Side-chain replacements in a minibinder against a CheY-like receiver

The target is a bacterial CheY-like receiver: MAKLLLVEDTEEIWDFLSRRLQRRGHEVVLAHDGQEGVSTAREARPEVILLDMNLPVMDGWTAARTLKDDPATRAIPIIALTAHALAGDREKALAAGCDDYHPKPVDFSKLLAQIDAALGTAS

The starting minibinder is: SEDMRLRRARDQAELNHLFAQAAVLDNREAHGGIRGTPEDLRLLRGKAIAHRAMQRANQILSDYRAEMRRRNQ

Modelled complex:
């Protein structure tokens, strides 16, 4: 069980994902754009951040870099949710400081395993 | 706008794929993790169809945005 921050701009998608994560015993805090994601990470101090890279206003790449530049949040593992499995997106996520990536479409079993791995690294 | 319409289509296709994936996982959990049953294979086929629809929607949106960038240069 862990507190997760899910940053996703589409309400139906984050509602569905958060419900699946909650069924696995996680507490899920939601943010709808990159700026809200940064603010919420500072306030809620989640143990893992699931960050959609295709966000409006502040994109996910900028949000990830901002989180990793701030001592208050830089230790929080970030799993990038990317729209493409192309090498460019993986490299961009890692360059922004993300700790892992997950290409869409979301694979729940793999995502849960990545969350568990991120929590194990943080402990 | 056309961008908004294509984004909604992409988001709906993503949601449909999440539903299809959940159906596969929920069916397996209800049956002790057993794979390869006729129902499992049917649900996997539905998931594959939804996956292809999502890929198509993403490609359409990506192509539209690339064209709009070219027109704005």
């Amino acid at each position: 069980m862990a507190k997760l921050l899910l940053v996703e701009d589409t309400e139906e998608i984050w509602d569905f994902l958060s419900r699946r994560l909650q069924r696995r015993g996680h507490e899920v805090v939601l943010a709808h754009d990159g700026q809200e994601g940064v603010s919420t990470a500072r306030e809620a101090r989640p143990e893992v951040i699931l960050l959609d890279m295709n966000l409006p206003v502040m994109d996910g790449w900028t949000a990830a870099r901002t989180l990793k530049d701030d001592p208050a949040t830089r230790a929080i593992p970030i799993i990038a949710l990317t729209a493409h499995a192309l090498a460019g997106d993986r490299e961009k996520a890692l360059a922004a400081g993300c700790d892992d990536y997950h290409p869409k479409p979301v694979d729940f079993s793999k995502l849960l395993a990545q969350i568990d791995a991120a929590l194990g690294t943080a402990s | 706008s056309e961008d908004m319409r294509l984004r909604r289509a992409r988001d709906q296709a993503e949601l449909n794929h999440l539903f299809a994936q959940a159906a596969v996982l929920d069916n397996r959990e209800a049956h002790g993790g057993i794979r390869g049953t006729p129902e499992d294979l049917r649900l996997l086929r539905g998931k594959a169809i939804a996956h292809r629809a999502m890929q198509r929607a993403n490609q359409i949106l990506s192509d539209y945005r690339a064209e709009m960038r070219r027109r704005n240069q």

All structures and binding effects described here are computed, not measured.

1. If D11N and Q21Y are engineered into the starting design, which is the first baseline, the target is predicted to find it a looser partner. In the binder's first helix, Asp11 hydrogen-bonds to target Thr10, while Gln21 bonds to the backbone of target Val106 and Phe108. Tyrosine probably cannot reproduce the bonds of the glutamine amide. However, the mutant cannot be placed reliably on the target, and the loss may come from either replacement.

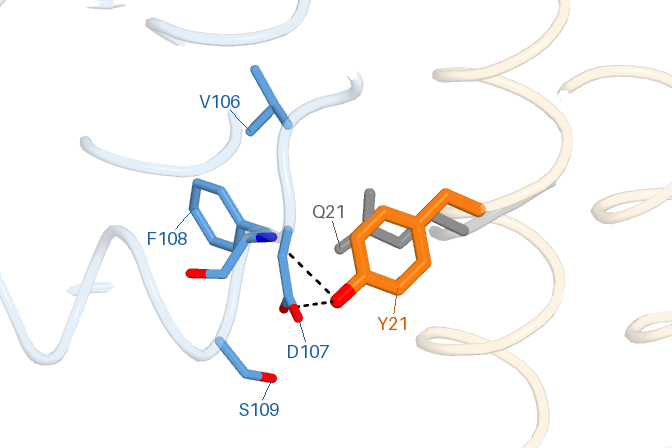
Q21Y beside target Val106, Asp107 and Phe108, with the old side chain in gray, the new one in orange and target residues in blue. Throughout, dashed lines are the polar contacts of just the one model drawn; the text follows the consensus of the predictions, so the two can differ.

2. The L18F mutant shows poorer predicted binding. Binder Leu18, in the first helix, sits in a hydrophobic patch formed by target Ile13, Phe16, Leu17 and Phe108. Phenylalanine is also hydrophobic, but it is larger and flatter, and may fit the space badly. No dependable model of this complex is available to check that reading.

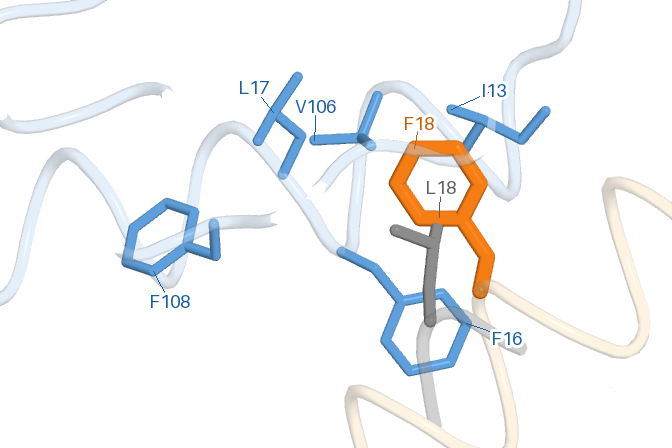
L18F among target Ile13, Phe16, Leu17 and Phe108.

3. Computation places L18A below the baseline. Alanine's methyl group is probably too short to reach the nonpolar target residues around binder Leu18, although the mutant's position on the target is uncertain. With a larger and a smaller side chain both disfavored, the patch appears to select for size and shape as well as hydrophobicity.

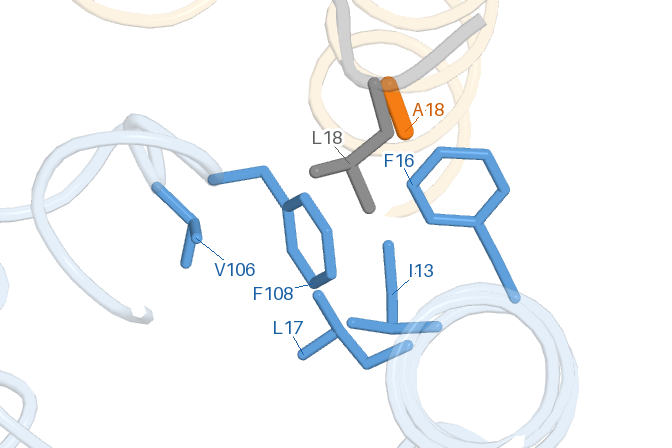
L18A with target Ile13, Phe16, Leu17 and Phe108.

4. Following L25P, the binder is expected to hold the target more weakly. Leu25, late in the binder's first helix, rests against target Phe108. Proline lacks the backbone amide hydrogen that a helix needs, so it may distort the helix as well as remove that contact. The modelled complex is too uncertain to separate these effects.

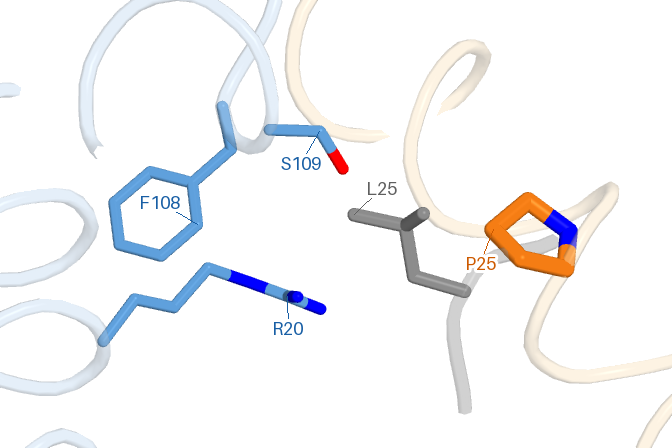
L25P near target Arg20, Phe108 and Ser109.

5. L15Y is predicted to leave binding about the same. Binder Leu15, in the first helix, lies against target Glu12. Tyrosine keeps this contact and reaches target Phe16, while binder Leu18 picks up target Val106. The extra contacts bring no clear benefit, and the baseline keeps leucine.

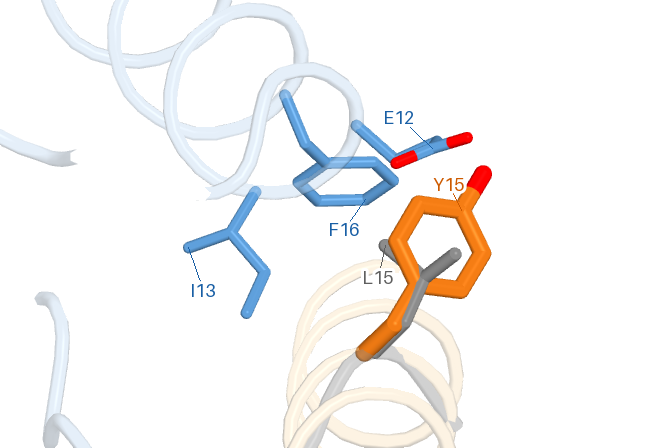
L15Y beside target Glu12, Ile13 and Phe16.

6. With L15H and H51W built in, the binder is predicted to be a far looser partner. In the baseline, Leu15 meets target Glu12, and His51, in the binder's second helix, meets Pro105 in a target loop. A bulky tryptophan might crowd that loop, or the more polar histidine might suit position 15 poorly. The mutant has no trustworthy bound arrangement, so neither replacement can be singled out.

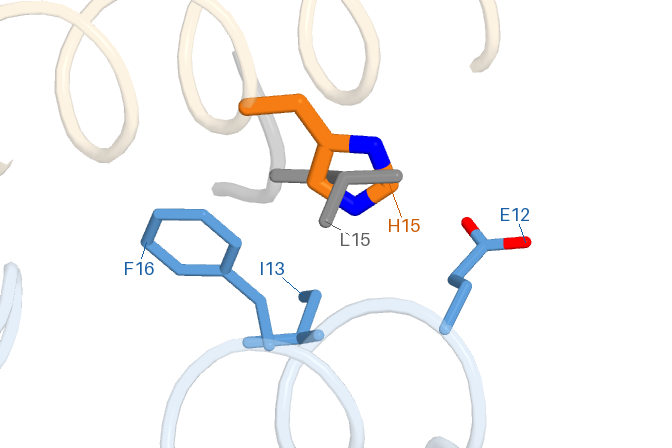
L15H with target Glu12, Ile13 and Phe16.

7. The E29S mutant shows essentially unchanged binding in the calculation. Binder Glu29, toward the end of the first helix, has no persistent contact with the target, and neither does serine. Its charge and length therefore seem to matter little, and the baseline stands.

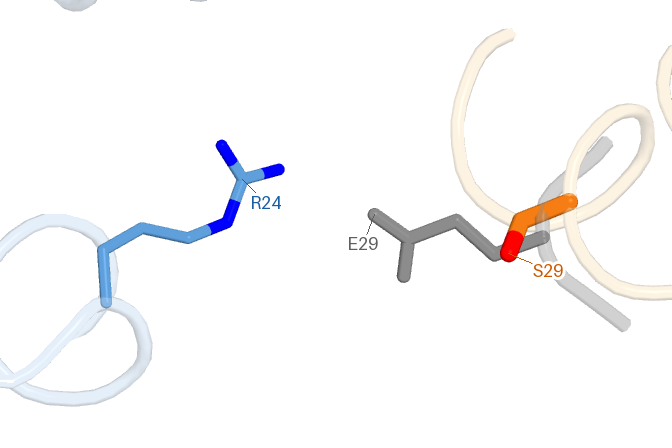
E29S shown with target Arg24.

8. Modelling puts A22R about level with the baseline. Binder Ala22, in the first helix, lies against target Phe16. The mutant sits differently on the target, with its arginine hydrogen-bonding to target Thr10 and touching both Thr10 and Ile13. The long side chain may not fit where the methyl group does, and a similar outcome can evidently hide a different binding arrangement. Alanine is retained.

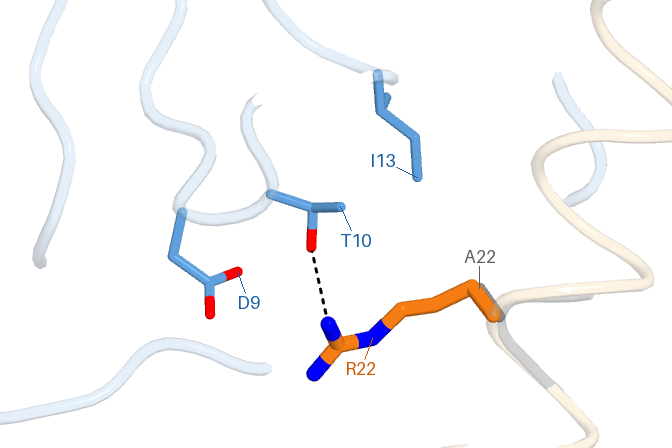
A22R near target Asp9, Thr10 and Ile13, with the old binder superimposed on the new pose.

9. After H17I, the binder is expected to bind about as strongly as before. Isoleucine takes over the contact between first-helix His17 and target Pro105. Elsewhere, binder Glu14 is no longer close to the like charge of target Glu8, but binder Met54 loses touch with target Lys104 and Pro105. These shifts may offset each other, and the replacement is not kept.

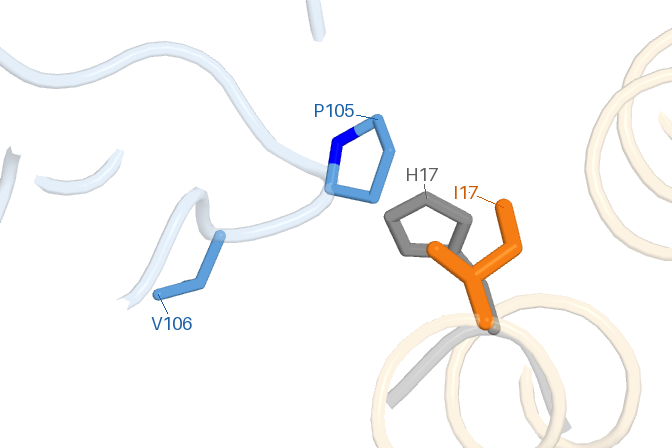
H17I beside target Pro105 and Val106.

10. M54Y is predicted to strengthen binding greatly. Met54, in the binder's second helix, lies on target loop residues Lys104 and Pro105, and tyrosine has the same partners. Binder Leu18 even loses its contact with target Phe108, so new partners do not explain the gain. A broad, rigid aromatic ring plausibly covers the proline ring and the lysine's carbon chain better than flexible methionine does. This mutant becomes the baseline.

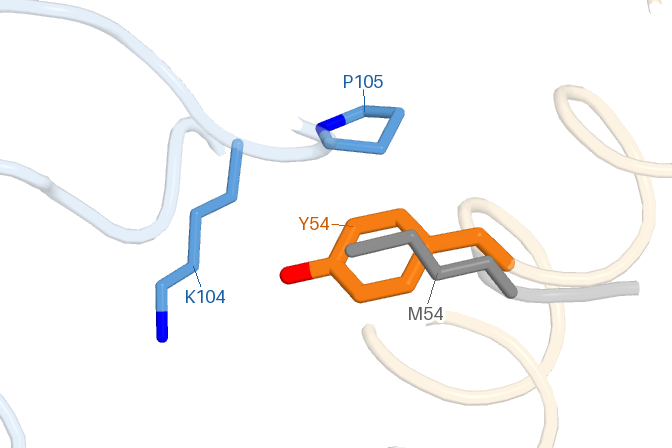
M54Y with target Lys104 and Pro105.

11. If H17F and F19I are added, the target is predicted to find the binder a tighter partner. Both first-helix positions keep their neighbors: binder Phe17 meets target Pro105, and binder Ile19 meets target Phe16. Binder Leu15 trades target Ile13 for Phe16, while binder Glu14 and Gln21 lose packing against target Lys104 and Phe108, respectively, but keep their polar bonds. A less polar ring beside the proline may help, although neither replacement is tested alone. Both pass into the new baseline.

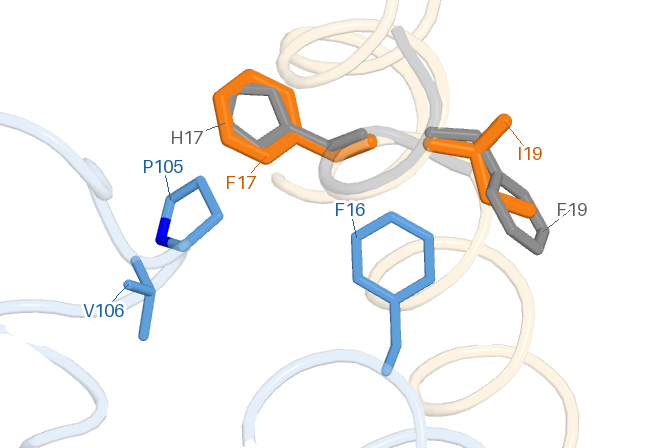
H17F and F19I with target Phe16, Pro105 and Val106.

12. The E14W mutant shows far poorer predicted binding. Binder Glu14, in the first helix, touches target Ile13 and forms a salt bridge with target Lys104. Tryptophan spreads over target Ile13, Lys104, Pro105 and Val106 but has no charge to offer the lysine. Wider nonpolar contact apparently cannot make up for the lost ion pair.

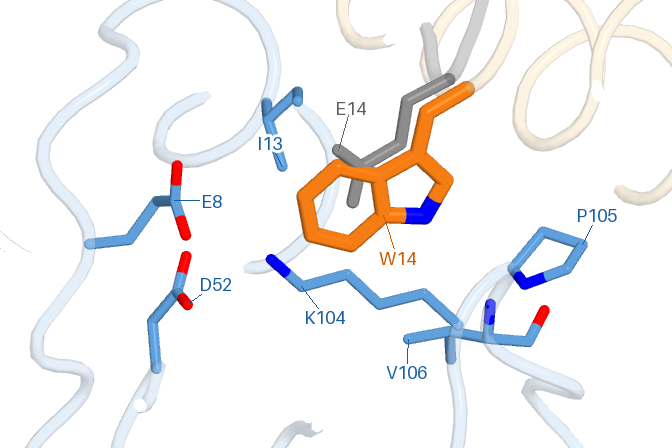
E14W among target Glu8, Ile13, Asp52, Lys104, Pro105 and Val106.

13. The calculation ranks E29A roughly level with the baseline. Binder Glu29 now only grazes target Arg23, and alanine makes no lasting contact. As with serine, removing the charge at this peripheral position has little apparent effect, and glutamate stays.

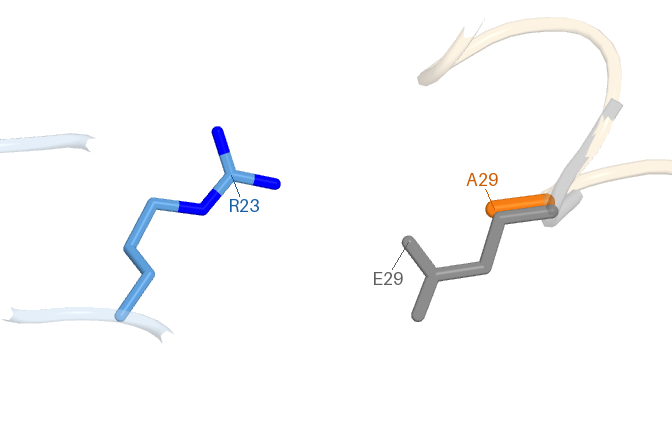
E29A shown with target Arg23.

14. Following E14V, the modelled binder holds the target far more weakly. Valine preserves the contact with target Ile13 but loses the salt bridge to target Lys104, and binder Tyr54 also parts from that lysine. Binder Leu18, Gln21 and Leu25 all gain contact with target Phe108, without rescuing the mutant. Since a small and a large uncharged side chain both fare badly, the carboxylate is probably what matters at position 14.

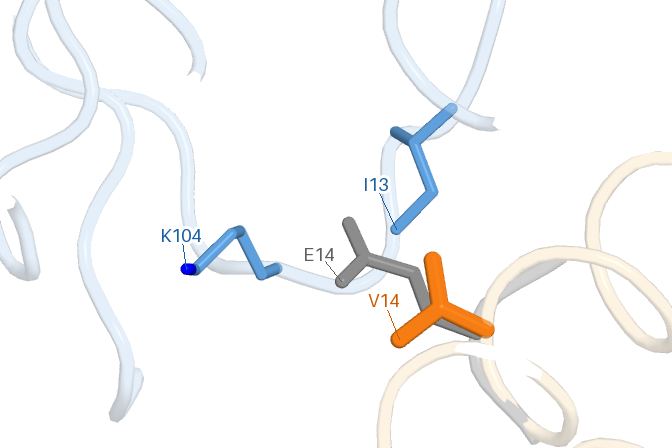
E14V beside target Ile13 and Lys104.

15. D26L is predicted to weaken binding. Binder Asp26, in the first helix, forms salt bridges with Arg20 and Arg23 on a target helix, whereas leucine only brushes them. The two side chains have a similar branched shape, so the likely cause is the loss of negative charge opposite a positive patch.

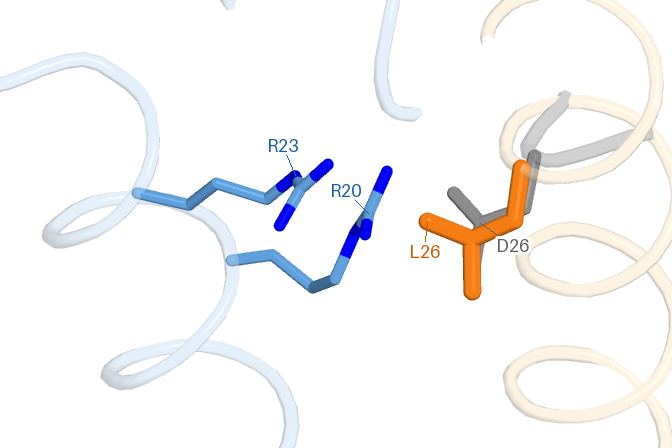
D26L with target Arg20 and Arg23.

16. A binder carrying I19R and Y54Q is expected to be a looser partner. Arginine keeps the contact of binder Ile19 with target Phe16, but puts a charge beside that nonpolar ring. Glutamine at position 54 still reaches target Pro105 but no longer Lys104, and binder Gln21 regains packing against target Phe108. A cost for losing the tyrosine ring would agree with the M54Y result, though arginine may contribute too.

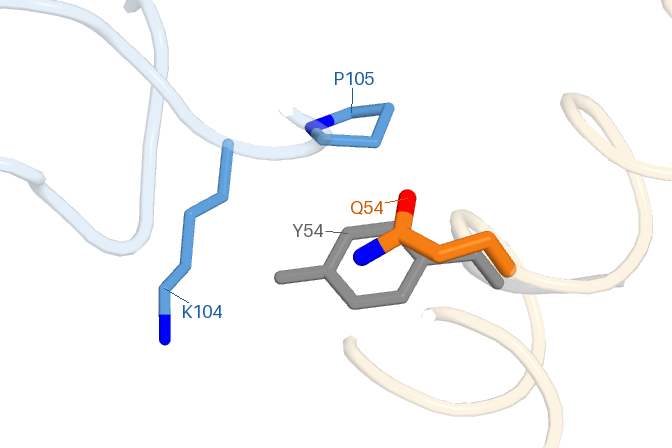
Y54Q beside target Lys104 and Pro105.

17. The mutant combining R10S and D11I shows little change in computed binding. Binder Arg10, in the first helix, only skims target Asn54, and serine has no stable partner. Isoleucine keeps the packing of binder Asp11 against target Thr10 and Ile13 but cannot hydrogen-bond to Thr10. Binder Arg7 now bonds to that threonine, perhaps compensating. Binder Leu18 and Gln21 also gain packing with target Phe108, while binder Tyr54 loses target Lys104. Neither replacement is carried forward.

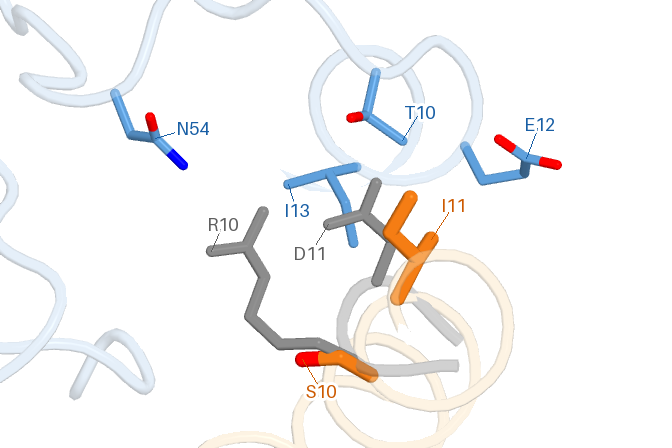
R10S and D11I with target Thr10, Glu12, Ile13 and Asn54.

18. Prediction places Y54W about level with the baseline. Like tyrosine, tryptophan covers target Lys104 and Pro105. It also extends to target Ala83, and binder Glu14 regains packing against target Lys104. Either aromatic face seems adequate for this loop, and the extra reach adds no clear advantage, so tyrosine remains.

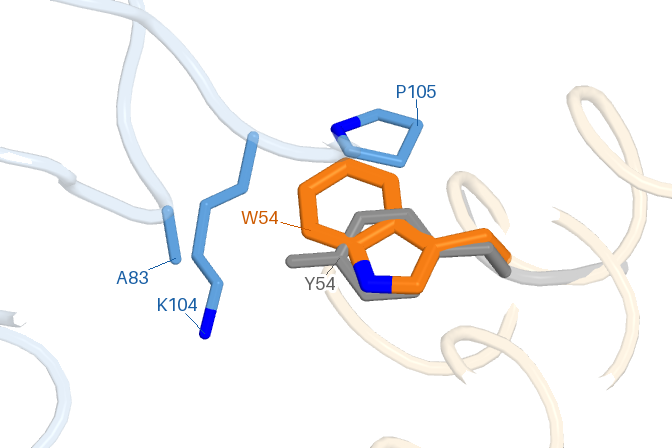
Y54W beside target Ala83, Lys104 and Pro105.

19. After L18W and Q21W, the binder is predicted to bind far more weakly. In the baseline, Leu18 nestles against target Phe16 and Leu17, while binder Gln21 touches target Asp107 and bonds to the backbone of Val106 and Phe108. Two tryptophans a helical turn apart probably overfill this region and forfeit those bonds. That agrees with the earlier mutants at these positions, but no reliable complex emerges, and the loss cannot be divided between the replacements.

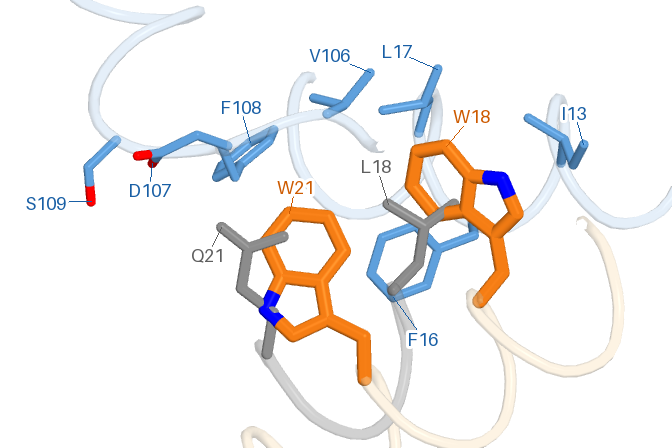
L18W and Q21W among target Phe16, Leu17, Val106, Asp107 and Phe108.

The best design of the series carries H17F, F19I and M54Y. It is predicted to bind far better than the starting design, and its interface is modelled with confidence.

Its sequence is: SEDMRLRRARDQAELNFLIAQAAVLDNREAHGGIRGTPEDLRLLRGKAIAHRAYQRANQILSDYRAEMRRRNQ

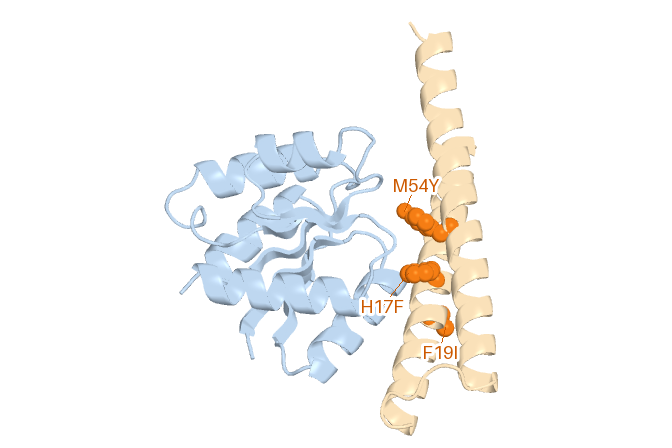
The whole final complex, with the target in pale blue, the binder in pale orange and the side chains changed by H17F, F19I and M54Y as orange spheres.

Against this target, the predictions favor a binder that covers the Lys104–Pro105 loop with aromatic rings. The clearest gain comes from tyrosine at binder position 54, where tryptophan does about as well. Binder Phe17 and His51 also meet target Pro105, and Phe17 is favored as a pair with binder Ile19, which rests on target Phe16. The hydrophobic patch around target Phe16 and Leu17 prefers a medium-sized leucine at binder position 18 over alanine or phenylalanine.

The predictions also favor acids opposite the target's basic residues: above all binder Glu14 for target Lys104, then binder Asp26 for target Arg20 and Arg23. Binder Gln21 appears worth keeping for its bonds to the target backbone, although it is replaced only alongside other residues. Binder positions 10, 11 and 29 tolerate the serine, isoleucine or alanine replacements tried there, and position 15 accepts tyrosine. The changes to avoid, by these predictions, are nonpolar residues at positions 14 and 26, proline at 25 and, less certainly, bulky rings at 21 and 51.